Designing a minibinder against a PqqD family protein

The surface covered by the binder is a patch of beta strands and adjoining loops near the N-terminus of the target, a PqqD family protein of the HPr-rel-A system from Pseudoduganella. It mixes aromatic, aliphatic and charged side chains. The binder is a helical protein of 93 residues. All structures and outcomes here are computed, and none is confirmed by experiment.

The target sequence is MWQLMPGQSLRYHTWDNEVYVLYNDMSGDTHMLDAAAIEVLTALASGPRDATQLAQSLQLDAGLDSARQLAELLSELLRLALIHTTAC

The starting binder is SEAEREAEILARHTLEFIILLVIEAATDRGEDLTLEQFRERVIEQVRRLVANLPDPEERARLGKAFDELLASEEGEELIREGYEEYKRRRAAQ

Here is the predicted structure of the unmutated complex.
Amino acid sequence: MWQLMPGQSLRYHTWDNEVYVLYNDMSGDTHMLDAAAIEVLTALASGPRDATQLAQSLQLDAGLDSARQLAELLSELLRLALIHTTAC
Amino acid sequence: SEAEREAEILARHTLEFIILLVIEAATDRGEDLTLEQFRERVIEQVRRLVANLPDPEERARLGKAFDELLASEEGEELIREGYEEYKRRRAAQ
């Protein structure tokens, strides 16, 4: 369902493994992201994933707060043109 | 304050990473950049990164920290050193 935008190389740097600075190949922009965002992008680098598969990759609880937080993260990555959906 | 000191540290590390990303992108594209063009790209990327921060308070603190860093001798030296590294990589292609 979710995929990296075509052409994204996942080029980023971090000094503390908590704050990451990532280059967006599509826009030419640079983004400051947290580790959860990088884990989502890394999981998608190996192929499309749905939200359940991403939650498993991130070791998230089955709780509703975790599902909501992941949905908000995916929304933000979509807004930044780092990912897109192939649903339907 | 503590929040301002943290923003200064974050700005410095983030600038170093933006510089690295500009080096990598320009090298991969085989671009011929002057120092002025390189500096302009770095500054533009800083501005775009800050504009994309969702929290208005963090935008203001980090934006101020970047403005001060980019106006300083330290910021200029970081950009100049980054440009020299870019030139070294271009020469190796």
């Amino acid at each position: 369902m979710w995929q990296l935008m075509p052409g994204q190389s996942l080029r980023y740097h971090t000094w503390d493994n908590e704050v990451y600075v990532l280059y967006n190949d599509m826009s030419g922009d640079t983004h400051m992201l947290d580790a959860a965002a990088i884990e989502v992008l890394t999981a998608l680098a190996s192929g499309p994933r749905d939200a359940t598969q991403l939650a498993q990759s991130l070791q998230l609880d089955a709780g509703l707060d975790s599902a909501r937080q992941l949905a908000e993260l995916l929304s933000e990555l979509l807004r930044l043109a780092l990912i897109h959906t192939t649903a339907c | 304050s503590e929040a301002e000191r943290e923003a200064e540290i974050l700005a410095r590390h983030t600038l170093e990473f933006i510089i690295l990303l500009v080096i990598e992108a320009a090298t991969d594209r085989g671009e011929d950049l002057t120092l002025e063009q390189f500096r302009e790209r770095v500054i533009e990327q800083v501005r775009r990164l800050v504009a994309n921060l969702p929290d208005p308070e963090e935008r203001a603190r980090l934006g101020k920290a970047f403005d001060e860093l980019l106006a300083s001798e330290e910021g200029e030296e970081l950009i100049r050193e980054g440009y020299e590294e870019y030139k070294r990589r271009r020469a190796a292609q």

Binder helix 1 lies across the target's R11, H13, W15, V21 and Y23, while helix 2 covers the stretch from G28 to M32. Both chains have an H13 and a T14, so watch which chain is meant. Changes are always in the binder, and each round is compared with the current lead, initially the starting design.

Round 1 tries R48K in helix 2, and the variant is predicted to bind about as well as the current lead. Arginine and lysine both rest against target D29 and form a salt bridge with it, which suggests that either long, positive side chain can serve. R48 stays.

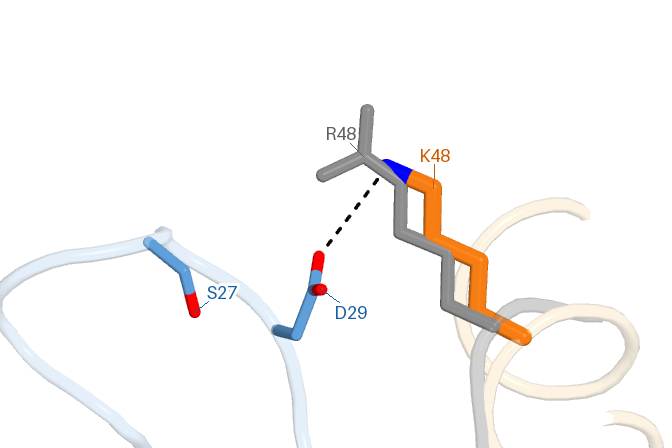
R48K near target S27 and D29, with the old side chain in gray, the new one in orange and target residues in blue. Each close-up shows one of several predicted models, with close polar atoms joined by dashes; some don't hold up in repeat predictions, and the text doesn't count them.

Round 2 places L10Q in helix 1, which leaves predicted binding about where it was. Leucine touches target W15 and M32, whereas the more polar glutamine touches only M32. This particular contact with W15 seems to count for little. L10 stays.

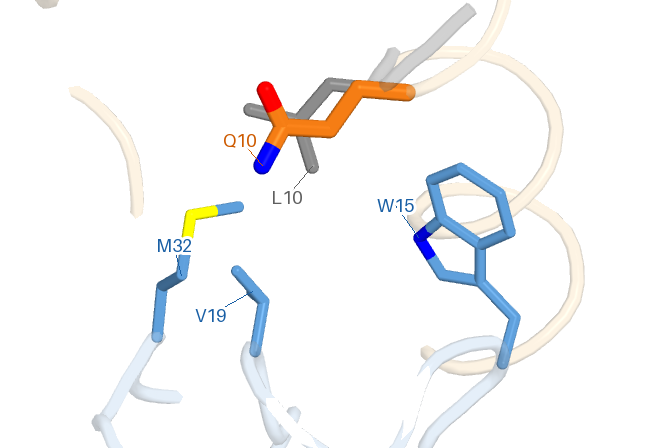
L10Q with target W15, V19 and M32.

Round 3 brings L49F to helix 2, and predicted binding goes up. Leucine lies against target T30, H31 and M32; phenylalanine keeps these and also reaches V21, probably filling the hydrophobic space more fully. The binder shifts as well. Its F17 trades target T14 and W15 for Y12 and T30, its T14 leaves M32, and its R48 gains a hydrogen bond to the backbone of S27, so some benefit may be indirect. L49F joins the current lead.

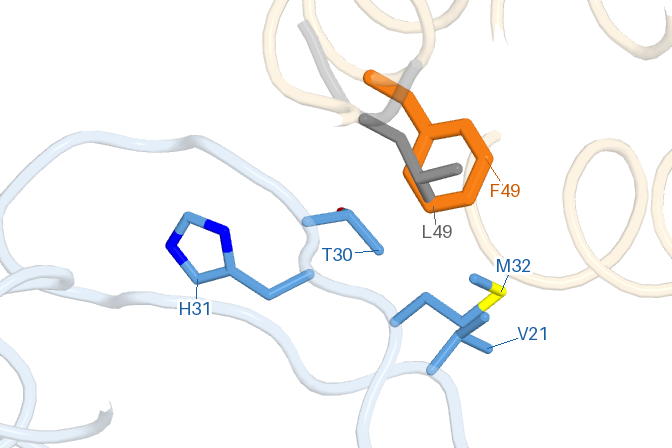
L49F with target V21, T30, H31 and M32.

Round 4 tries H13K in helix 1, giving a variant predicted to bind more weakly. The binder's histidine lies against target W15 and hydrogen-bonds to target H13. Lysine keeps only the W15 contact, and the binder moves, taking its I9 off W15. A flexible charged chain may suit this spot less than a flat ring does. The histidine stays.

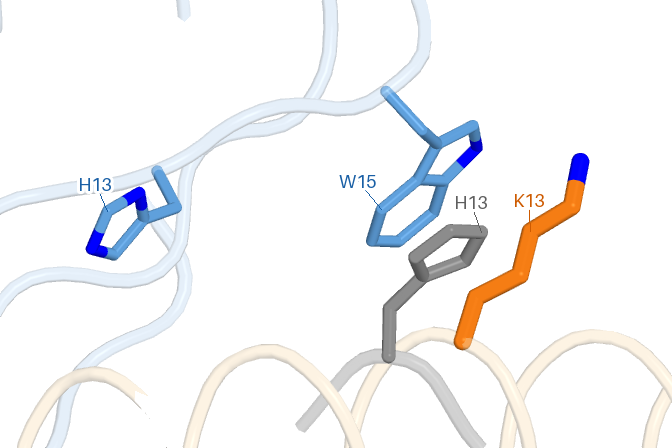
Binder H13K with target H13 and W15.

Round 5 places E24K in helix 1, which shifts predicted binding unfavorably. Glutamate forms a salt bridge with target R11, and lysine puts a positive charge beside that same arginine. Replacing attraction with repulsion is the likely cost. The change is dropped.

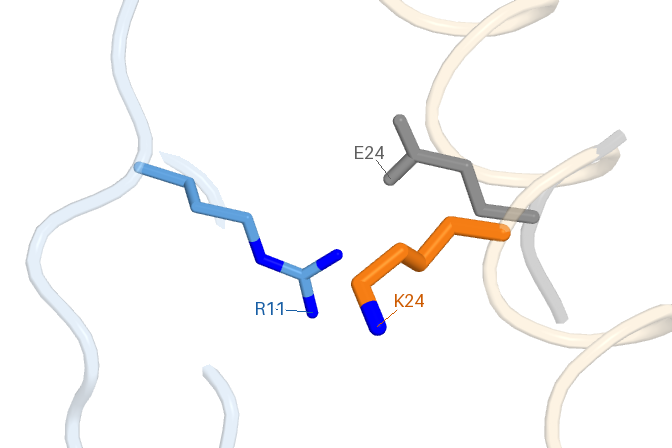
E24K with target R11.

Round 6 brings I9R to helix 1, and predicted binding goes down. Isoleucine sits against target W15, while arginine finds no lasting partner. Losing nonpolar cover on the tryptophan plausibly explains the result. I9 stays.

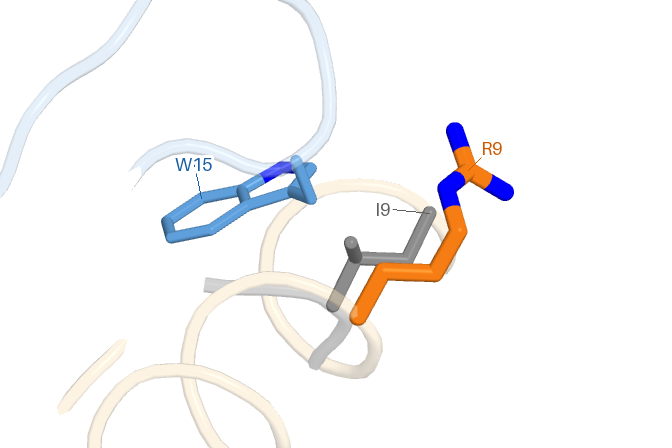
I9R with target W15.

Round 7 tries N52R in helix 2, and the variant is a weaker binder in the prediction. Asparagine hydrogen-bonds to target D29. Arginine makes a salt bridge there instead, but binder R48 loses its hydrogen bond to the S27 backbone. Since R48 already pairs with D29, another arginine may crowd it. An added salt bridge need not be a net gain, and N52 stays.

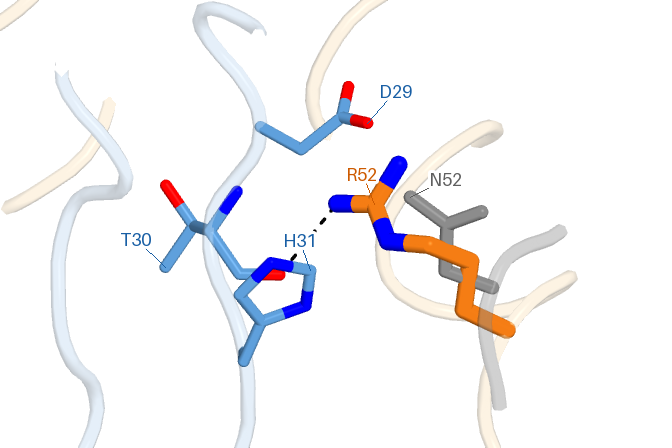
N52R with target D29, T30 and H31.

Round 8 places F17T and L21Q together in helix 1, which lowers predicted binding sharply. In the current lead, F17 spreads over target Y12, H13, V21, L22, Y23 and T30, and L21 touches Y23. The variant cannot be placed reliably on the target. Both changes put polar groups into the nonpolar center of the interface, a plausible cause, but their shares cannot be separated. Neither is kept.

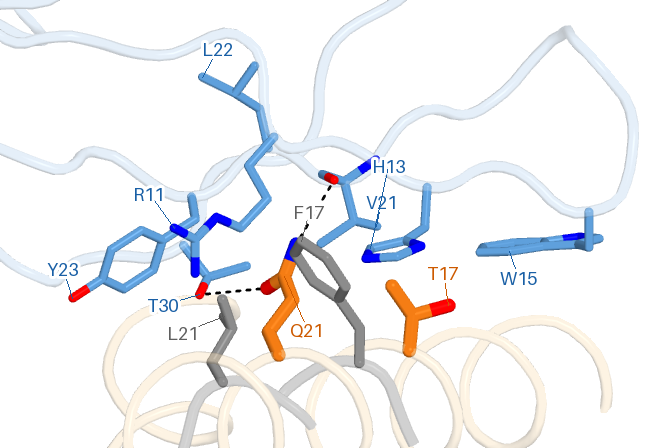
F17T and L21Q with target R11, H13, W15, V21, L22, Y23 and T30.

Round 9 brings R48Y to helix 2, and predicted binding falls steeply. Arginine holds target D29 by a salt bridge and the S27 backbone by a hydrogen bond; with tyrosine, no trustworthy arrangement of the complex emerges. Since lysine is tolerated in round 1, the position appears to need a flexible, positive side chain. R48 stays.

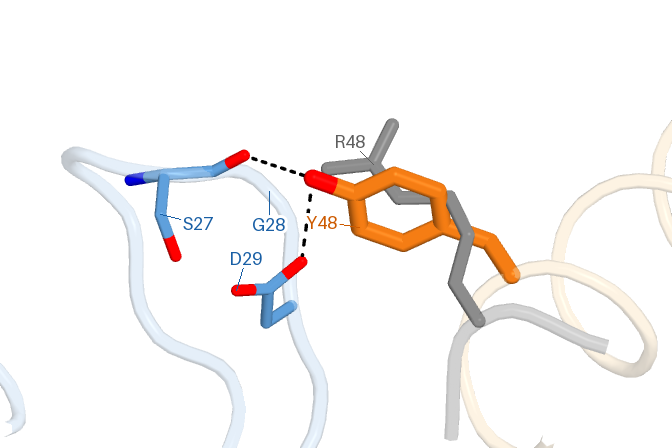
R48Y with target S27, G28 and D29.

Round 10 tries T14A with E24K, and this variant is predicted to be a much weaker binder. Binder T14 only grazes target V21, and E24 pairs with R11. The variant's position on the target is too uncertain to read new contacts. E24K is unfavorable alone, and the deeper loss hints that alanine adds to it, although threonine's slight contact does not explain why. Both are dropped.

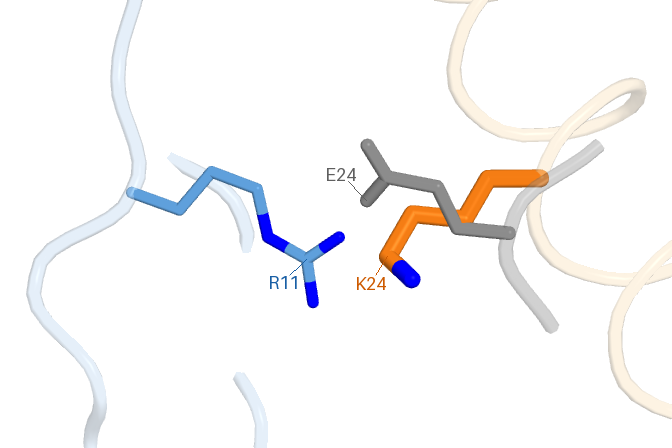
E24K with target R11.

Round 11 places F17M and E24D in helix 1, which shifts predicted binding favorably. Methionine keeps phenylalanine's contacts with target H13 and V21, and exchanges Y12, L22, Y23 and T30 for T14 and W15. The shorter aspartate hydrogen-bonds to target H13 in place of glutamate's salt bridge with R11. Binder L20 and L21 now touch target H13, and L21 also reaches V21, while I9 leaves W15 and L53 leaves M32. The pair may let the helix settle more snugly, but neither change can be credited alone. Both join the current lead.

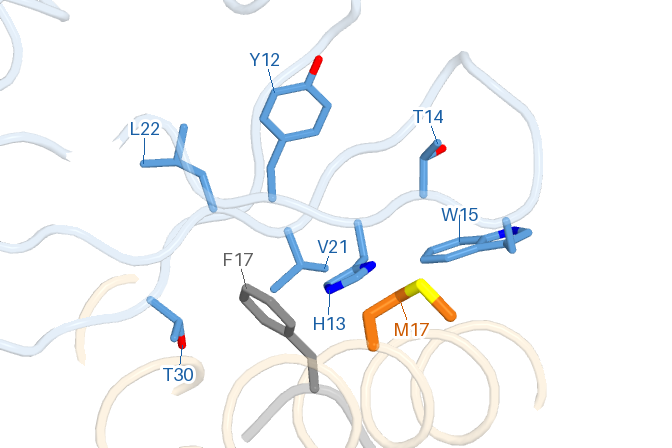
F17M with target Y12, H13, T14, W15, V21, L22 and T30.

Round 12 brings H13I to helix 1, and predicted binding drops a long way. Histidine and isoleucine both touch target W15, and binder L10 loses its contact with M32. These small differences do not account for so large a loss. With lysine also unfavorable here, the histidine's shape or polarity may matter. It stays.

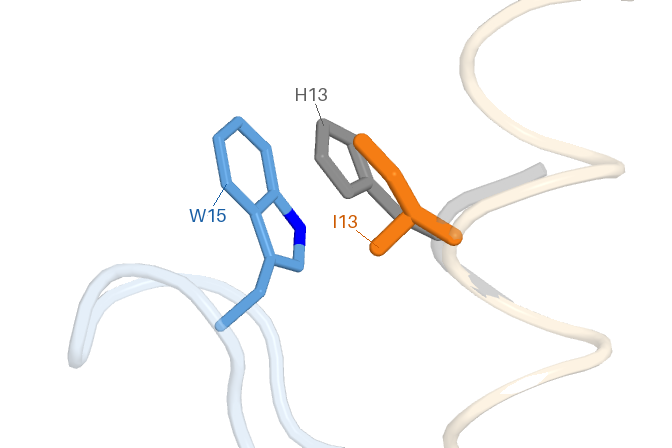
Binder H13I with target W15.

Round 13 tries A25V in helix 1, giving a variant predicted to bind more strongly. Alanine makes no persistent contact, whereas valine reaches target R11 and Y23. Binder L21 also picks up L22, though N52 packs less against D29. The added methyl groups probably fill a gap beside the tyrosine ring and the arginine's aliphatic stem. A25V joins the current lead.

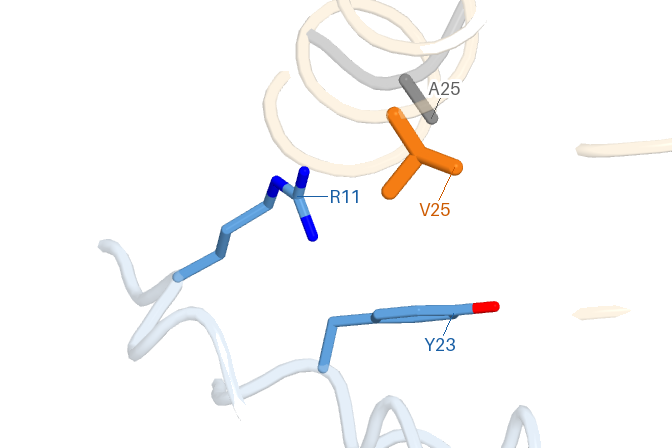
A25V with target R11 and Y23.

Round 14 places D24N in helix 1, which shifts predicted binding strongly downward. Both side chains hydrogen-bond to target H13; elsewhere, binder L21 loses L22 and L53 regains M32. As the two residues are nearly identical in shape, charge is the likely difference. Even without a salt bridge, an acid may help near target R11, which also fits the result with lysine. D24 stays.

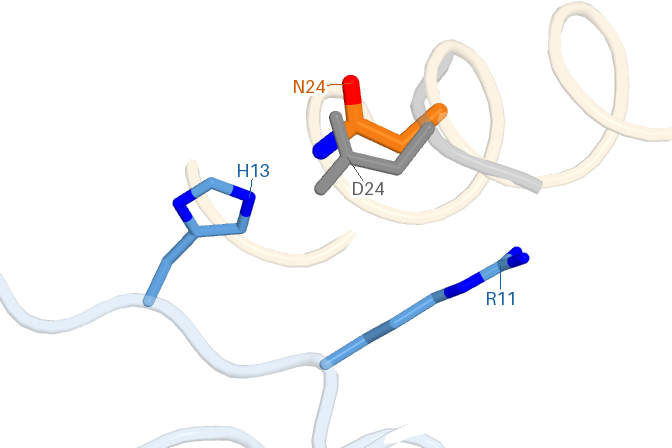
D24N with target R11 and H13.

Round 15 brings L21R together with D24N, and predicted binding is far down. L21 in the current lead nestles among target R11, Y12, H13, V21, L22 and Y23, and D24 bonds to H13. No dependable complex is obtained for the variant. Burying arginine beside R11 should be costly, but D24N causes a large loss by itself, so we learn little about L21R. Neither is kept.

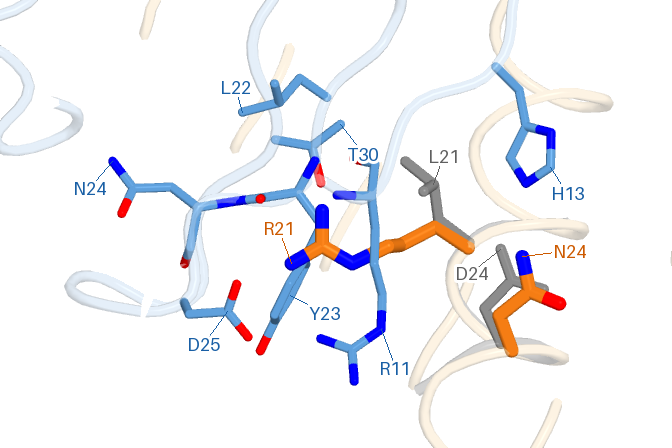
L21R and D24N, laid onto the current lead's pose, with target R11, H13, L22, Y23, N24, D25 and T30.

Round 16 tries T14S with P54A, and the variant is predicted to be about as effective as the current lead. Binder T14 brushes target W15 and V21, and serine brushes only W15. In the loop after helix 2, proline has no regular partner, while alanine lightly meets target E76 and R79. Binder N52 gains a backbone hydrogen bond to R79 and a contact with L80, and L53 touches M32. These peripheral differences seem either minor or offsetting. Neither change is kept.

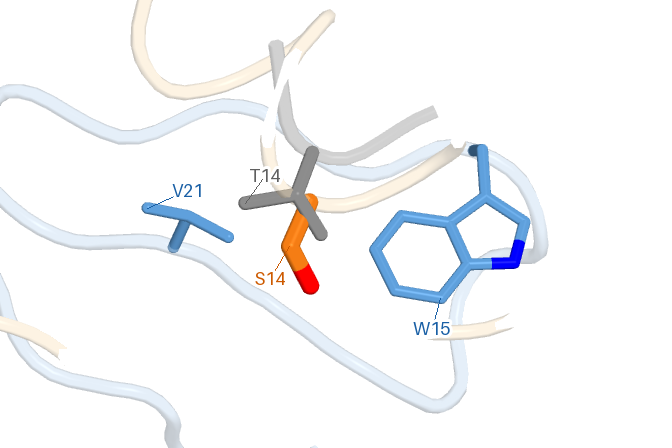
Binder T14S with target W15 and V21.

Round 17 places I18T and L21K in helix 1, which reduces predicted binding greatly. I18 only skims target V21 and T30, while L21 is surrounded by the strand residues from R11 to H13 and V21 to Y23. The variant has no credible placement on the target. A charge in leucine's enclosed site is the more obvious suspect, but I18T may contribute. Both are dropped.

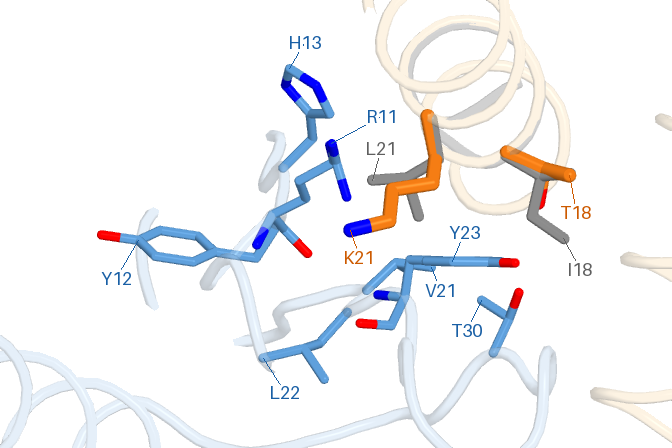
L21K and I18T, laid onto the current lead's pose, with target R11, Y12, H13, V21, L22, Y23 and T30.

The best design overall carries L49F, F17M, E24D and A25V. It is predicted to bind far better than the start, and its interface is modelled with confidence.

Its sequence is SEAEREAEILARHTLEMIILLVIDVATDRGEDLTLEQFRERVIEQVRRFVANLPDPEERARLGKAFDELLASEEGEELIREGYEEYKRRRAAQ

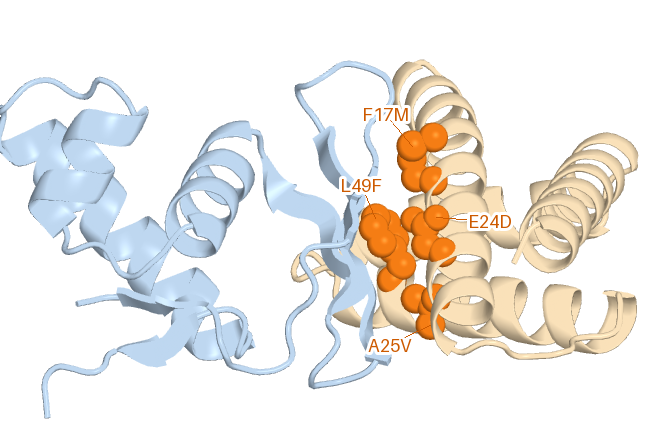
The final complex, with the target in pale blue, the binder in pale orange and side chains that differ from the start as orange spheres.

For this target, the predictions favor a nonpolar center on the strands: binder M17 against target H13, W15 and V21, L21 between R11 and Y23, V25 beside those same residues, and the larger F49 over V21 and T30 to M32. Around this center they favor histidine at binder position 13 against W15, an acid at 24 near target R11 and H13, and arginine or lysine at 48 for D29, with asparagine at 52. Binder D28 pairs with R11, R29 bonds to Y23, and Q45 bonds to T30 and the G28 backbone, though these positions are untested.

The predictions argue against lysine or asparagine at binder position 24, lysine or isoleucine at 13, tyrosine at 48, and arginine at 9 or 52. Polar or charged replacements for L21 also look best avoided, with the caution that each is seen only alongside another change.